Designing a minibinder against a YbjN domain-containing protein

This site on a YbjN domain-containing protein from Oxalobacteraceae poses a mixed chemical problem. Exposed backbone groups and polar or charged side chains lie beside a greasy methionine and leucine, so a binder has to cover the hydrophobic spots while replacing the hydrogen bonds that water supplies to the rest. Every structure and binding outcome here comes from computation, not experiment.

Target: MDANLFTQSETNGLQMRDVSLFDDGSGGSCTLHVQTSPFQAQVVFFFDDPSLSAFVEQLKGLENTLEGQARLGNTYEDPYIRFVGNGMGHVIVDGVLQVSGDHMQRLEFEFRTDQTALGPFIQGLLEVAESNKL

Starting minibinder, 79 residues: GKTETFEQDGLRFQLNMLGPKTANLVAQDIKDPENEIVLLVKLVDGKLDFVSEKMKQVFNEFVKDPASAEIIIEILKAN

Predicted complex (target, then binder):
């Protein structure tokens, strides 16, 4: 199951693909795709802070109030993704993608969208959560 | 999607149609284009309906001329 942030721009977007939640409710994983011209990246993304449901509630709050933020990542470090509202309907999407191994790869990104992109993304996350019930 | 644009009272408006009676509304200060709002708007019972009270407050604070709202209503009626 996928959750997609479409920005109506071929140069910017974010997709969480093949989202899988851990059985113990501690977090999950996905293949994260980010397009942020001139870059694009695909990484395995693990997340456990906050819970997916709490992240969804943060996104709903941002959609409803146009302010605040929603962040999905882990407790201590990068990587993460973040959505920040400005109170006027704009949403800044930013984050850090990181792959560790023999050689470190790191992408710090930022792009702008608006609150109308949030509804479909939230709905995708809700469908992922529903499909992962045990 | 279909896009309708107009200017009124020093603001430039753009409605990007998302479906029947529903649009993404951009309102931008012509003299300061970075000063803009982006709201989801619907037409319900002949009136503009915003997703939340906050969106309605943001619209009312930014869009002062009631003629602007009437033009938005007529655009939404036509779709």
């Amino acid at each position: 199951m996928d959750a997609n942030l479409f920005t109506q721009s071929e140069t910017n977007g974010l997709q969480m693909r093949d989202v899988s939640l851990f059985d113990d409710g501690s977090g999950g994983s996905c293949t994260l795709h980010v397009q942020t011209s001139p870059f694009q990246a695909q990484v395995v993304f693990f997340f456990d802070d906050p819970s997916l449901s709490a992240f969804v509630e943060q996104l709903k709050g941002l959609e409803n109030t146009l302010e605040g933020q929603a962040r999905l990542g882990n407790t201590y470090e990068d990587p993460y993704i973040r959505f920040v509202g400005n109170g006027m309907g704009h949403v800044i999407v930013d984050g850090v993608l990181q792959v560790s191994g023999d050689h470190m790869q790191r992408l710090e990104f930022e792009f702008r969208t608006d609150q109308t992109a949030l509804g479909p993304f939230i709905q995708g996350l809700l469908e992922v959560a529903e499909s992962n019930k045990l | 999607g279909k896009t309708e644009t107009f200017e009124q009272d020093g603001l430039r408006f753009q409605l990007n149609m998302l479906g029947p009676k529903t649009a993404n509304l951009v309102a931008q200060d012509i003299k300061d284009p970075e000063n803009e709002i982006v709201l989801l708007v619907k037409l319900v019972d002949g009136k503009l309906d915003f997703v939340s009270e906050k969106m309605k407050q943001v619209f009312n604070e930014f869009v002062k001329d009631p003629a602007s709202a009437e033009i938005i209503i007529e655009i939404l009626k036509a779709n």

Each edit is made to the binder and judged against the template, meaning the best design so far.

1. Leu39→His changes a residue in strand 4 that only grazes target Leu66 and Gln115. The design scores below the template. No reliable bound arrangement emerges, so there are no new contacts to interpret, though a polar ring may fit poorly among the leucine's neighbours.

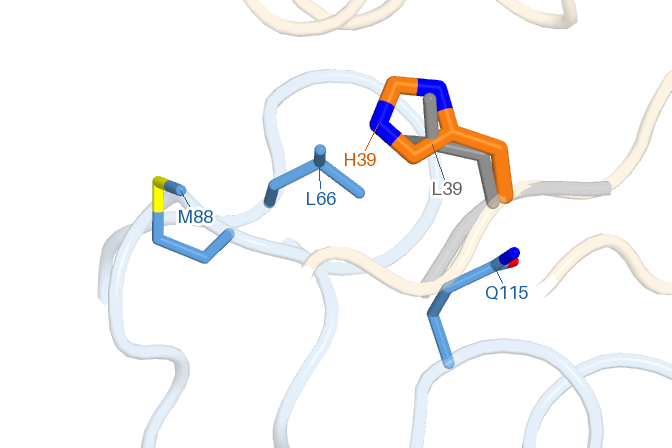
Leu39→His near target Leu66, Met88 and Gln115, with the old side chain gray, the new one orange and target residues blue. Here and below, any dashes link polar atoms that lie close in one sampled model; the discussion ignores those that don't recur across predictions.

2. Val26→Tyr replaces a strand 3 residue that has no consistent contact with the target. Predicted binding is improved, and this becomes the template. The tyrosine lies against target Gln8 and hydrogen-bonds to it and to Thr116, while binder Asn24 gives up its own bond to Thr116. A longer side chain with a hydroxyl tip probably reaches polar partners that valine cannot.

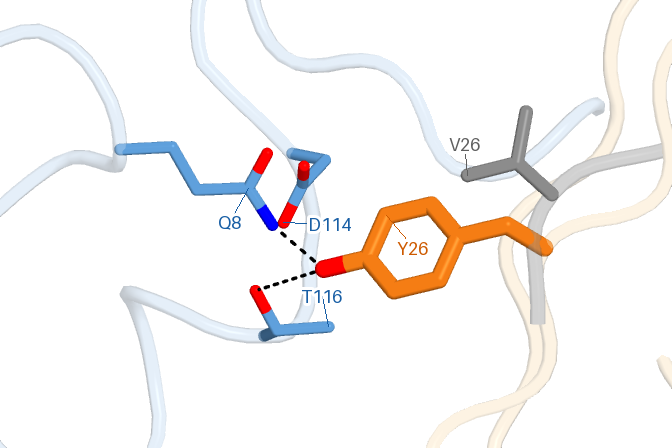
Val26→Tyr with target Gln8, Asp114 and Thr116.

3. Met55→Thr alters a helix 1 residue resting on target Leu66. The modelled interaction gets much stronger, and the edit is carried forward. Thr55 hydrogen-bonds to target Gln115. Elsewhere, binder Leu18 meets target Thr116 and binder Asn24 bonds to target Asp114, although Tyr26 loses its bond to target Gln8. Such scattered changes suggest that a smaller side chain lets the whole binder settle differently.

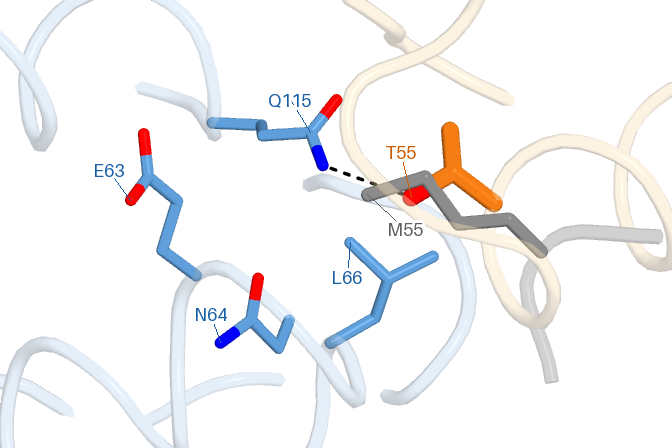
Met55→Thr with target Glu63, Asn64, Leu66 and Gln115.

4. Leu18→Tyr enlarges the strand 2 residue that now sits against target Thr116. This design scores far below the template. The tyrosine only skims target Thr116 and Pro120, and binder Thr55 loses its bond to target Gln115. The rigid ring seems unable to reproduce leucine's fit.

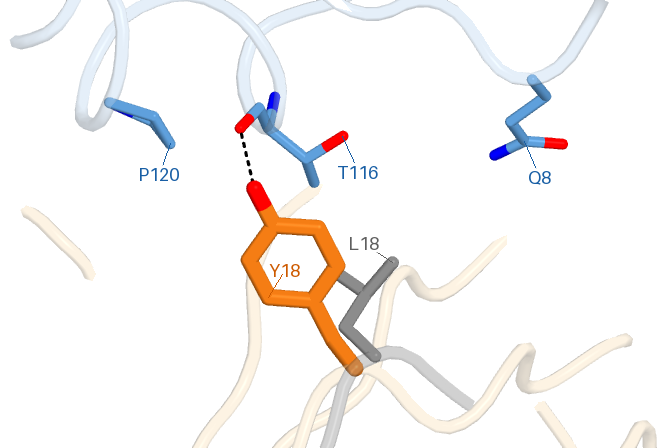
Leu18→Tyr with target Gln8, Thr116 and Pro120.

5. Val38→Ile adds one carbon in strand 4, where the valine pairs backbone to backbone with target Met88 and nestles against His90 and Asp114. Predicted binding is sharply reduced. Isoleucine keeps all those contacts, so they do not explain the drop. One possibility is that there is little spare room beside the paired backbones.

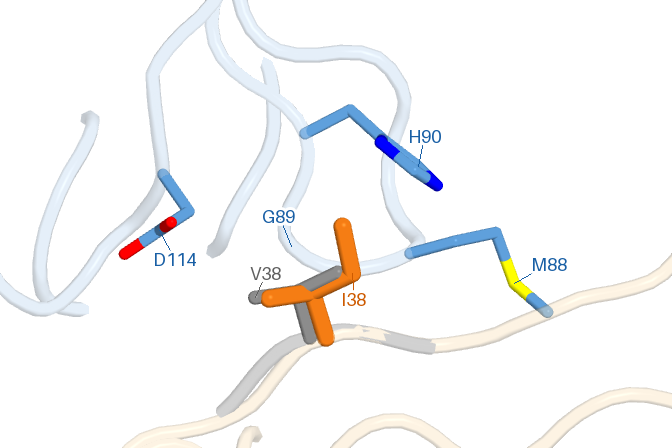
Val38→Ile with target Met88, Gly89, His90 and Asp114.

6. Leu40→Phe swaps a strand 4 residue whose backbone bonds to target Gln115 and whose side chain touches Thr116. The modelled interaction gets weaker. Phenylalanine preserves both contacts, but binder Thr55 trades its bond to Gln115 for contact with target Leu66, perhaps reflecting a small shift of the binder.

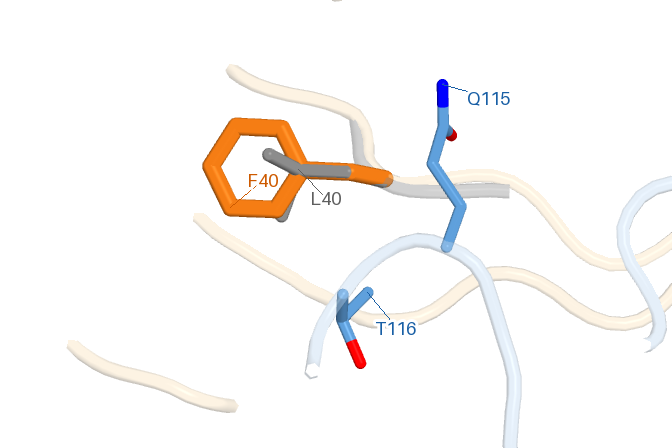
Leu40→Phe with target Gln115 and Thr116.

7. Ser52→Ala removes the hydroxyl from a loop residue that touches target Asn64 and hydrogen-bonds to its backbone. The result scores well below the template. Alanine still touches Asn64, but the hydrogen bond is gone, as is the one from binder Thr55 to target Gln115. The serine likely anchors this loop by satisfying an exposed backbone group.

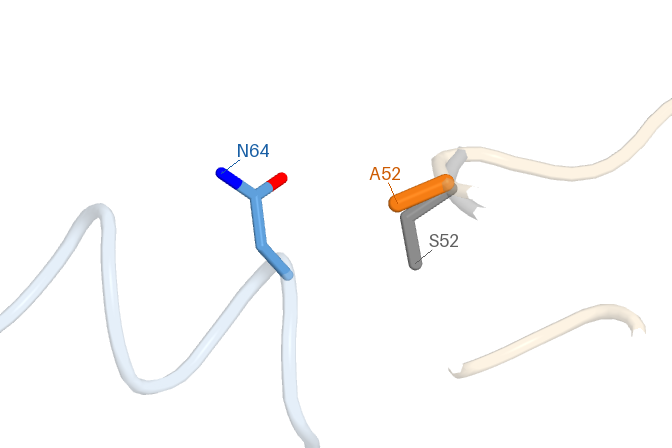
Ser52→Ala with target Asn64.

8. Leu40→Arg puts a charge in place of the leucine beside target Gln115 and Thr116. Predicted binding is reduced. Arginine holds the same contacts without gaining a salt bridge, and binder Thr55 again lets go of Gln115. Since the bond at position 40 uses the backbone, a longer side chain may have little to add.

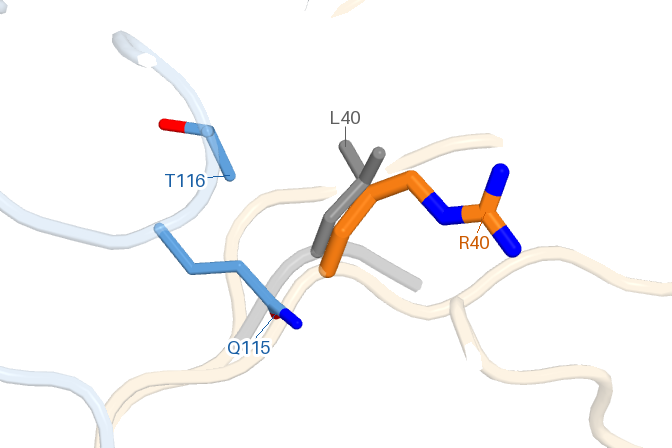
Leu40→Arg with target Gln115 and Thr116.

9. Lys54→His changes a helix 1 residue lying against target Thr65. It scores below the template. Histidine keeps that contact and adds a hydrogen bond to the Thr65 backbone, while the bond from binder Thr55 to target Gln115 disappears. Lysine's charge may suit this spot near target Glu67, with which it forms a salt bridge in the starting design.

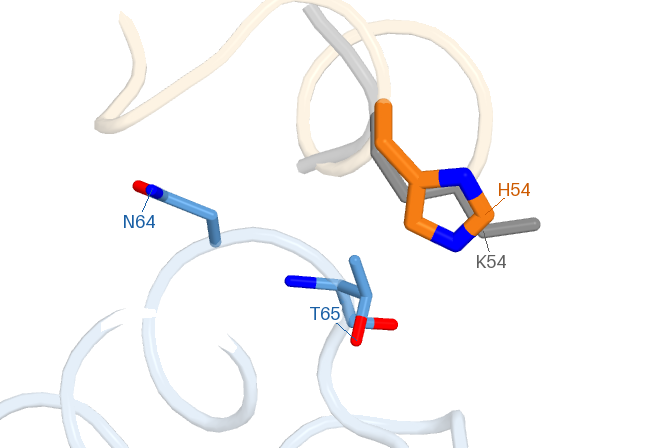
Lys54→His with target Asn64 and Thr65.

10. Glu36→Arg reverses the charge of a strand 4 residue that lies on target His90 and hydrogen-bonds to it, including through the backbone. The modelled interaction gets much weaker. Arginine still touches His90 but loses those bonds and brings its positive charge close to target Arg112. Repulsion and the missing bonds probably both contribute.

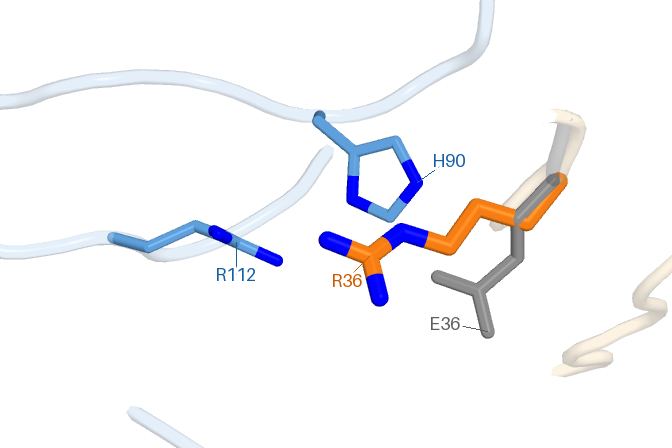
Glu36→Arg with target His90 and Arg112.

11. Val38→Leu lengthens the valine that pairs with target Met88 and contacts His90 and Asp114. Predicted binding is greatly reduced. Leucine retains these contacts, but nearby binder Glu36 loses its hydrogen bonds to His90. Together with the isoleucine result, this suggests a space that fits valine and little more.

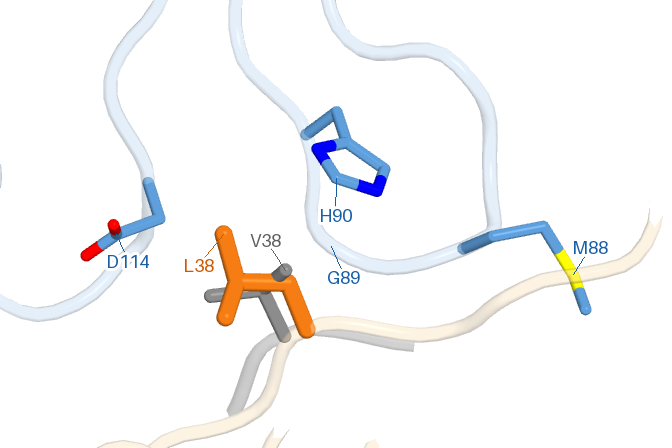
Val38→Leu with target Met88, Gly89, His90 and Asp114.

12. Asn24→Arg replaces a strand 3 residue that hydrogen-bonds to target Asp114 and touches Thr116. The design scores above the template and takes its place. Arginine forms a salt bridge with Asp114 and lies along target Gln8, Asp114 and Thr116. Binder Glu36 also gains a salt bridge to target Arg112, while losing its backbone bond to His90. Better charge pairing is a plausible source of the gain.

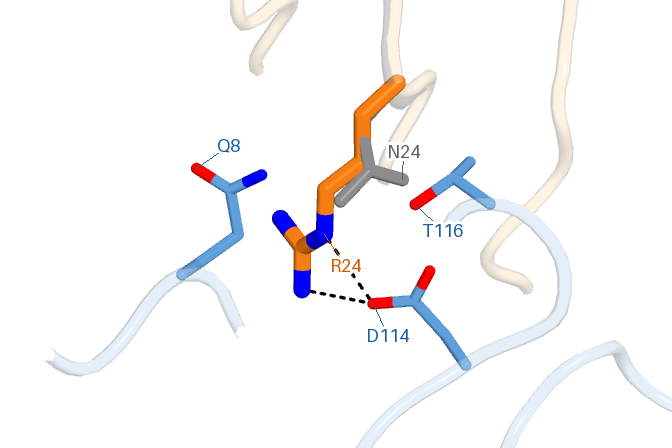
Asn24→Arg with target Gln8, Asp114 and Thr116.

13. Val58→Ser makes a helix 1 residue in contact with target Leu66 smaller and polar. Predicted binding is essentially unchanged, so the template stays. Serine hardly reaches Leu66, but binder Leu39 now touches it, which may compensate.

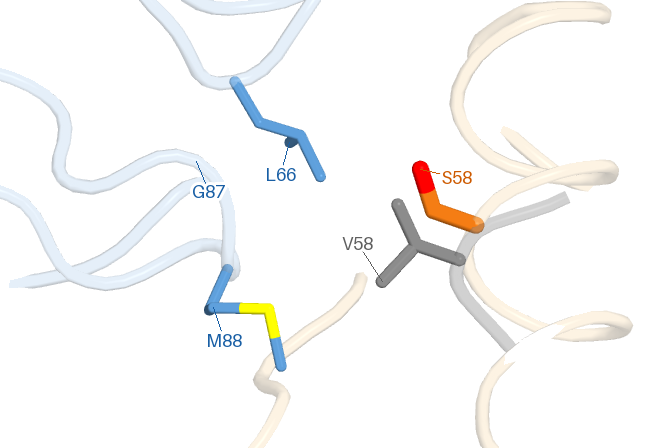
Val58→Ser with target Leu66, Gly87 and Met88.

14. Thr55→Ala takes away the side chain that hydrogen-bonds to target Gln115. The design scores about level with the template and is not kept. Alanine only brushes target Asn64, Leu66 and Gln115. The hydrogen bond therefore looks dispensable, and the gain in design 3 more likely comes from shedding methionine's bulk. Losing that bond is also a doubtful explanation for the earlier drops.

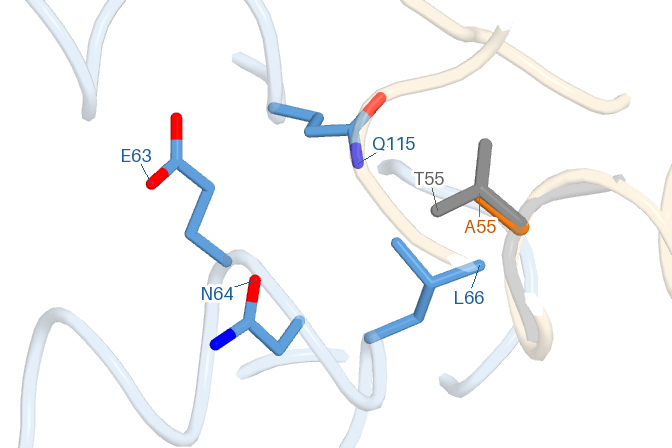
Thr55→Ala with target Glu63, Asn64, Leu66 and Gln115.

15. Leu40→Phe is tried again, now with Arg24 present and the leucine still contacting target Gln115 and Thr116. The modelled interaction holds about steady, and leucine stays. Phenylalanine keeps both contacts, and this time binder Thr55 remains bonded to Gln115. The cost of the ring may depend on its surroundings, but neither attempt shows a benefit.

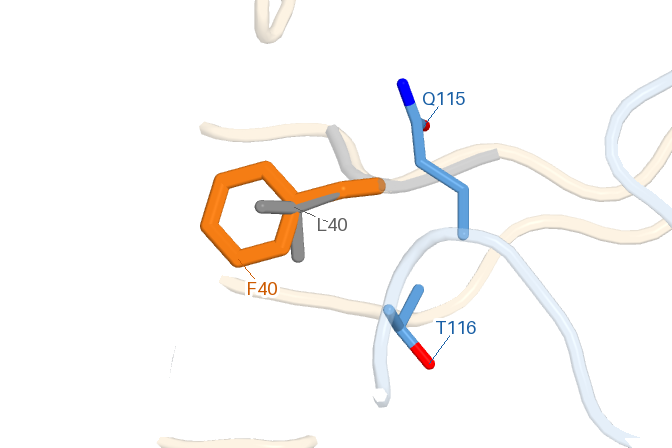
Leu40→Phe on the Arg24 template, with target Gln115 and Thr116.

16. Asn35→Glu adds a charge at a strand 4 position that just grazes target Met88. Predicted binding is effectively unchanged, and the edit is dropped. Glutamate finds no lasting partner, while binder Val58 takes over from Phe62 in touching Met88. Position 35 probably faces mostly solvent.

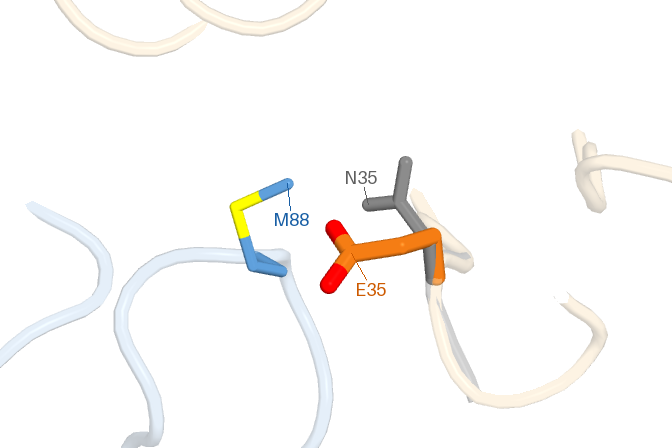
Asn35→Glu with target Met88.

17. Ile37→Val trims a strand 4 residue that leans on target Met88. It scores about the same as the template, which is retained. Valine still reaches Met88, so the extra carbon appears to matter little.

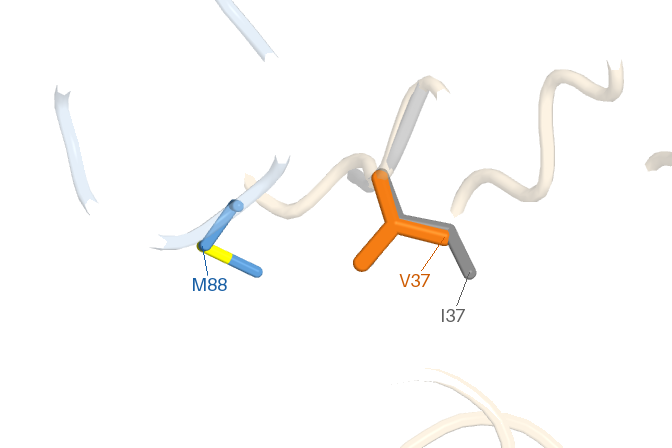
Ile37→Val with target Met88.

The best design overall is design 12, which carries Asn24→Arg + Val26→Tyr + Met55→Thr. It scores far above the starting design, and its interface is predicted with confidence.

Final sequence: GKTETFEQDGLRFQLNMLGPKTARLYAQDIKDPENEIVLLVKLVDGKLDFVSEKTKQVFNEFVKDPASAEIIIEILKAN

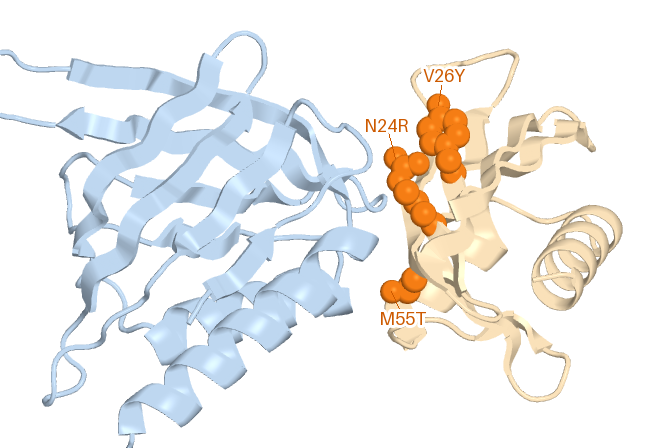
The final complex, with the target pale blue, the binder pale orange and the side chains that differ from the start as orange spheres.

The predictions favor a binder whose strand 4 pairs with the backbone of target Met88, with valine and nothing bulkier at position 38. They favor matched charges around it: Glu36 facing target His90 and Arg112, and Arg24 facing target Asp114. In the loop and helix, they call for a hydroxyl at 52 to meet the target Asn64 backbone, lysine over histidine at 54, and a small residue such as threonine or alanine at 55. Tyrosine is preferred to valine at 26, although it makes no steady contact in the final model.

Leucines at 18 and 40 cover target Thr116, while Ile37 and Phe62 cover Met88. Positions 35, 37 and 58 tolerate the substitutions tried. The changes predicted to cost most are extra bulk at 18, 38 or 55, removal of the Ser52 hydroxyl, and a positive charge at 36. Histidine at 39 and arginine at 40 are also best avoided.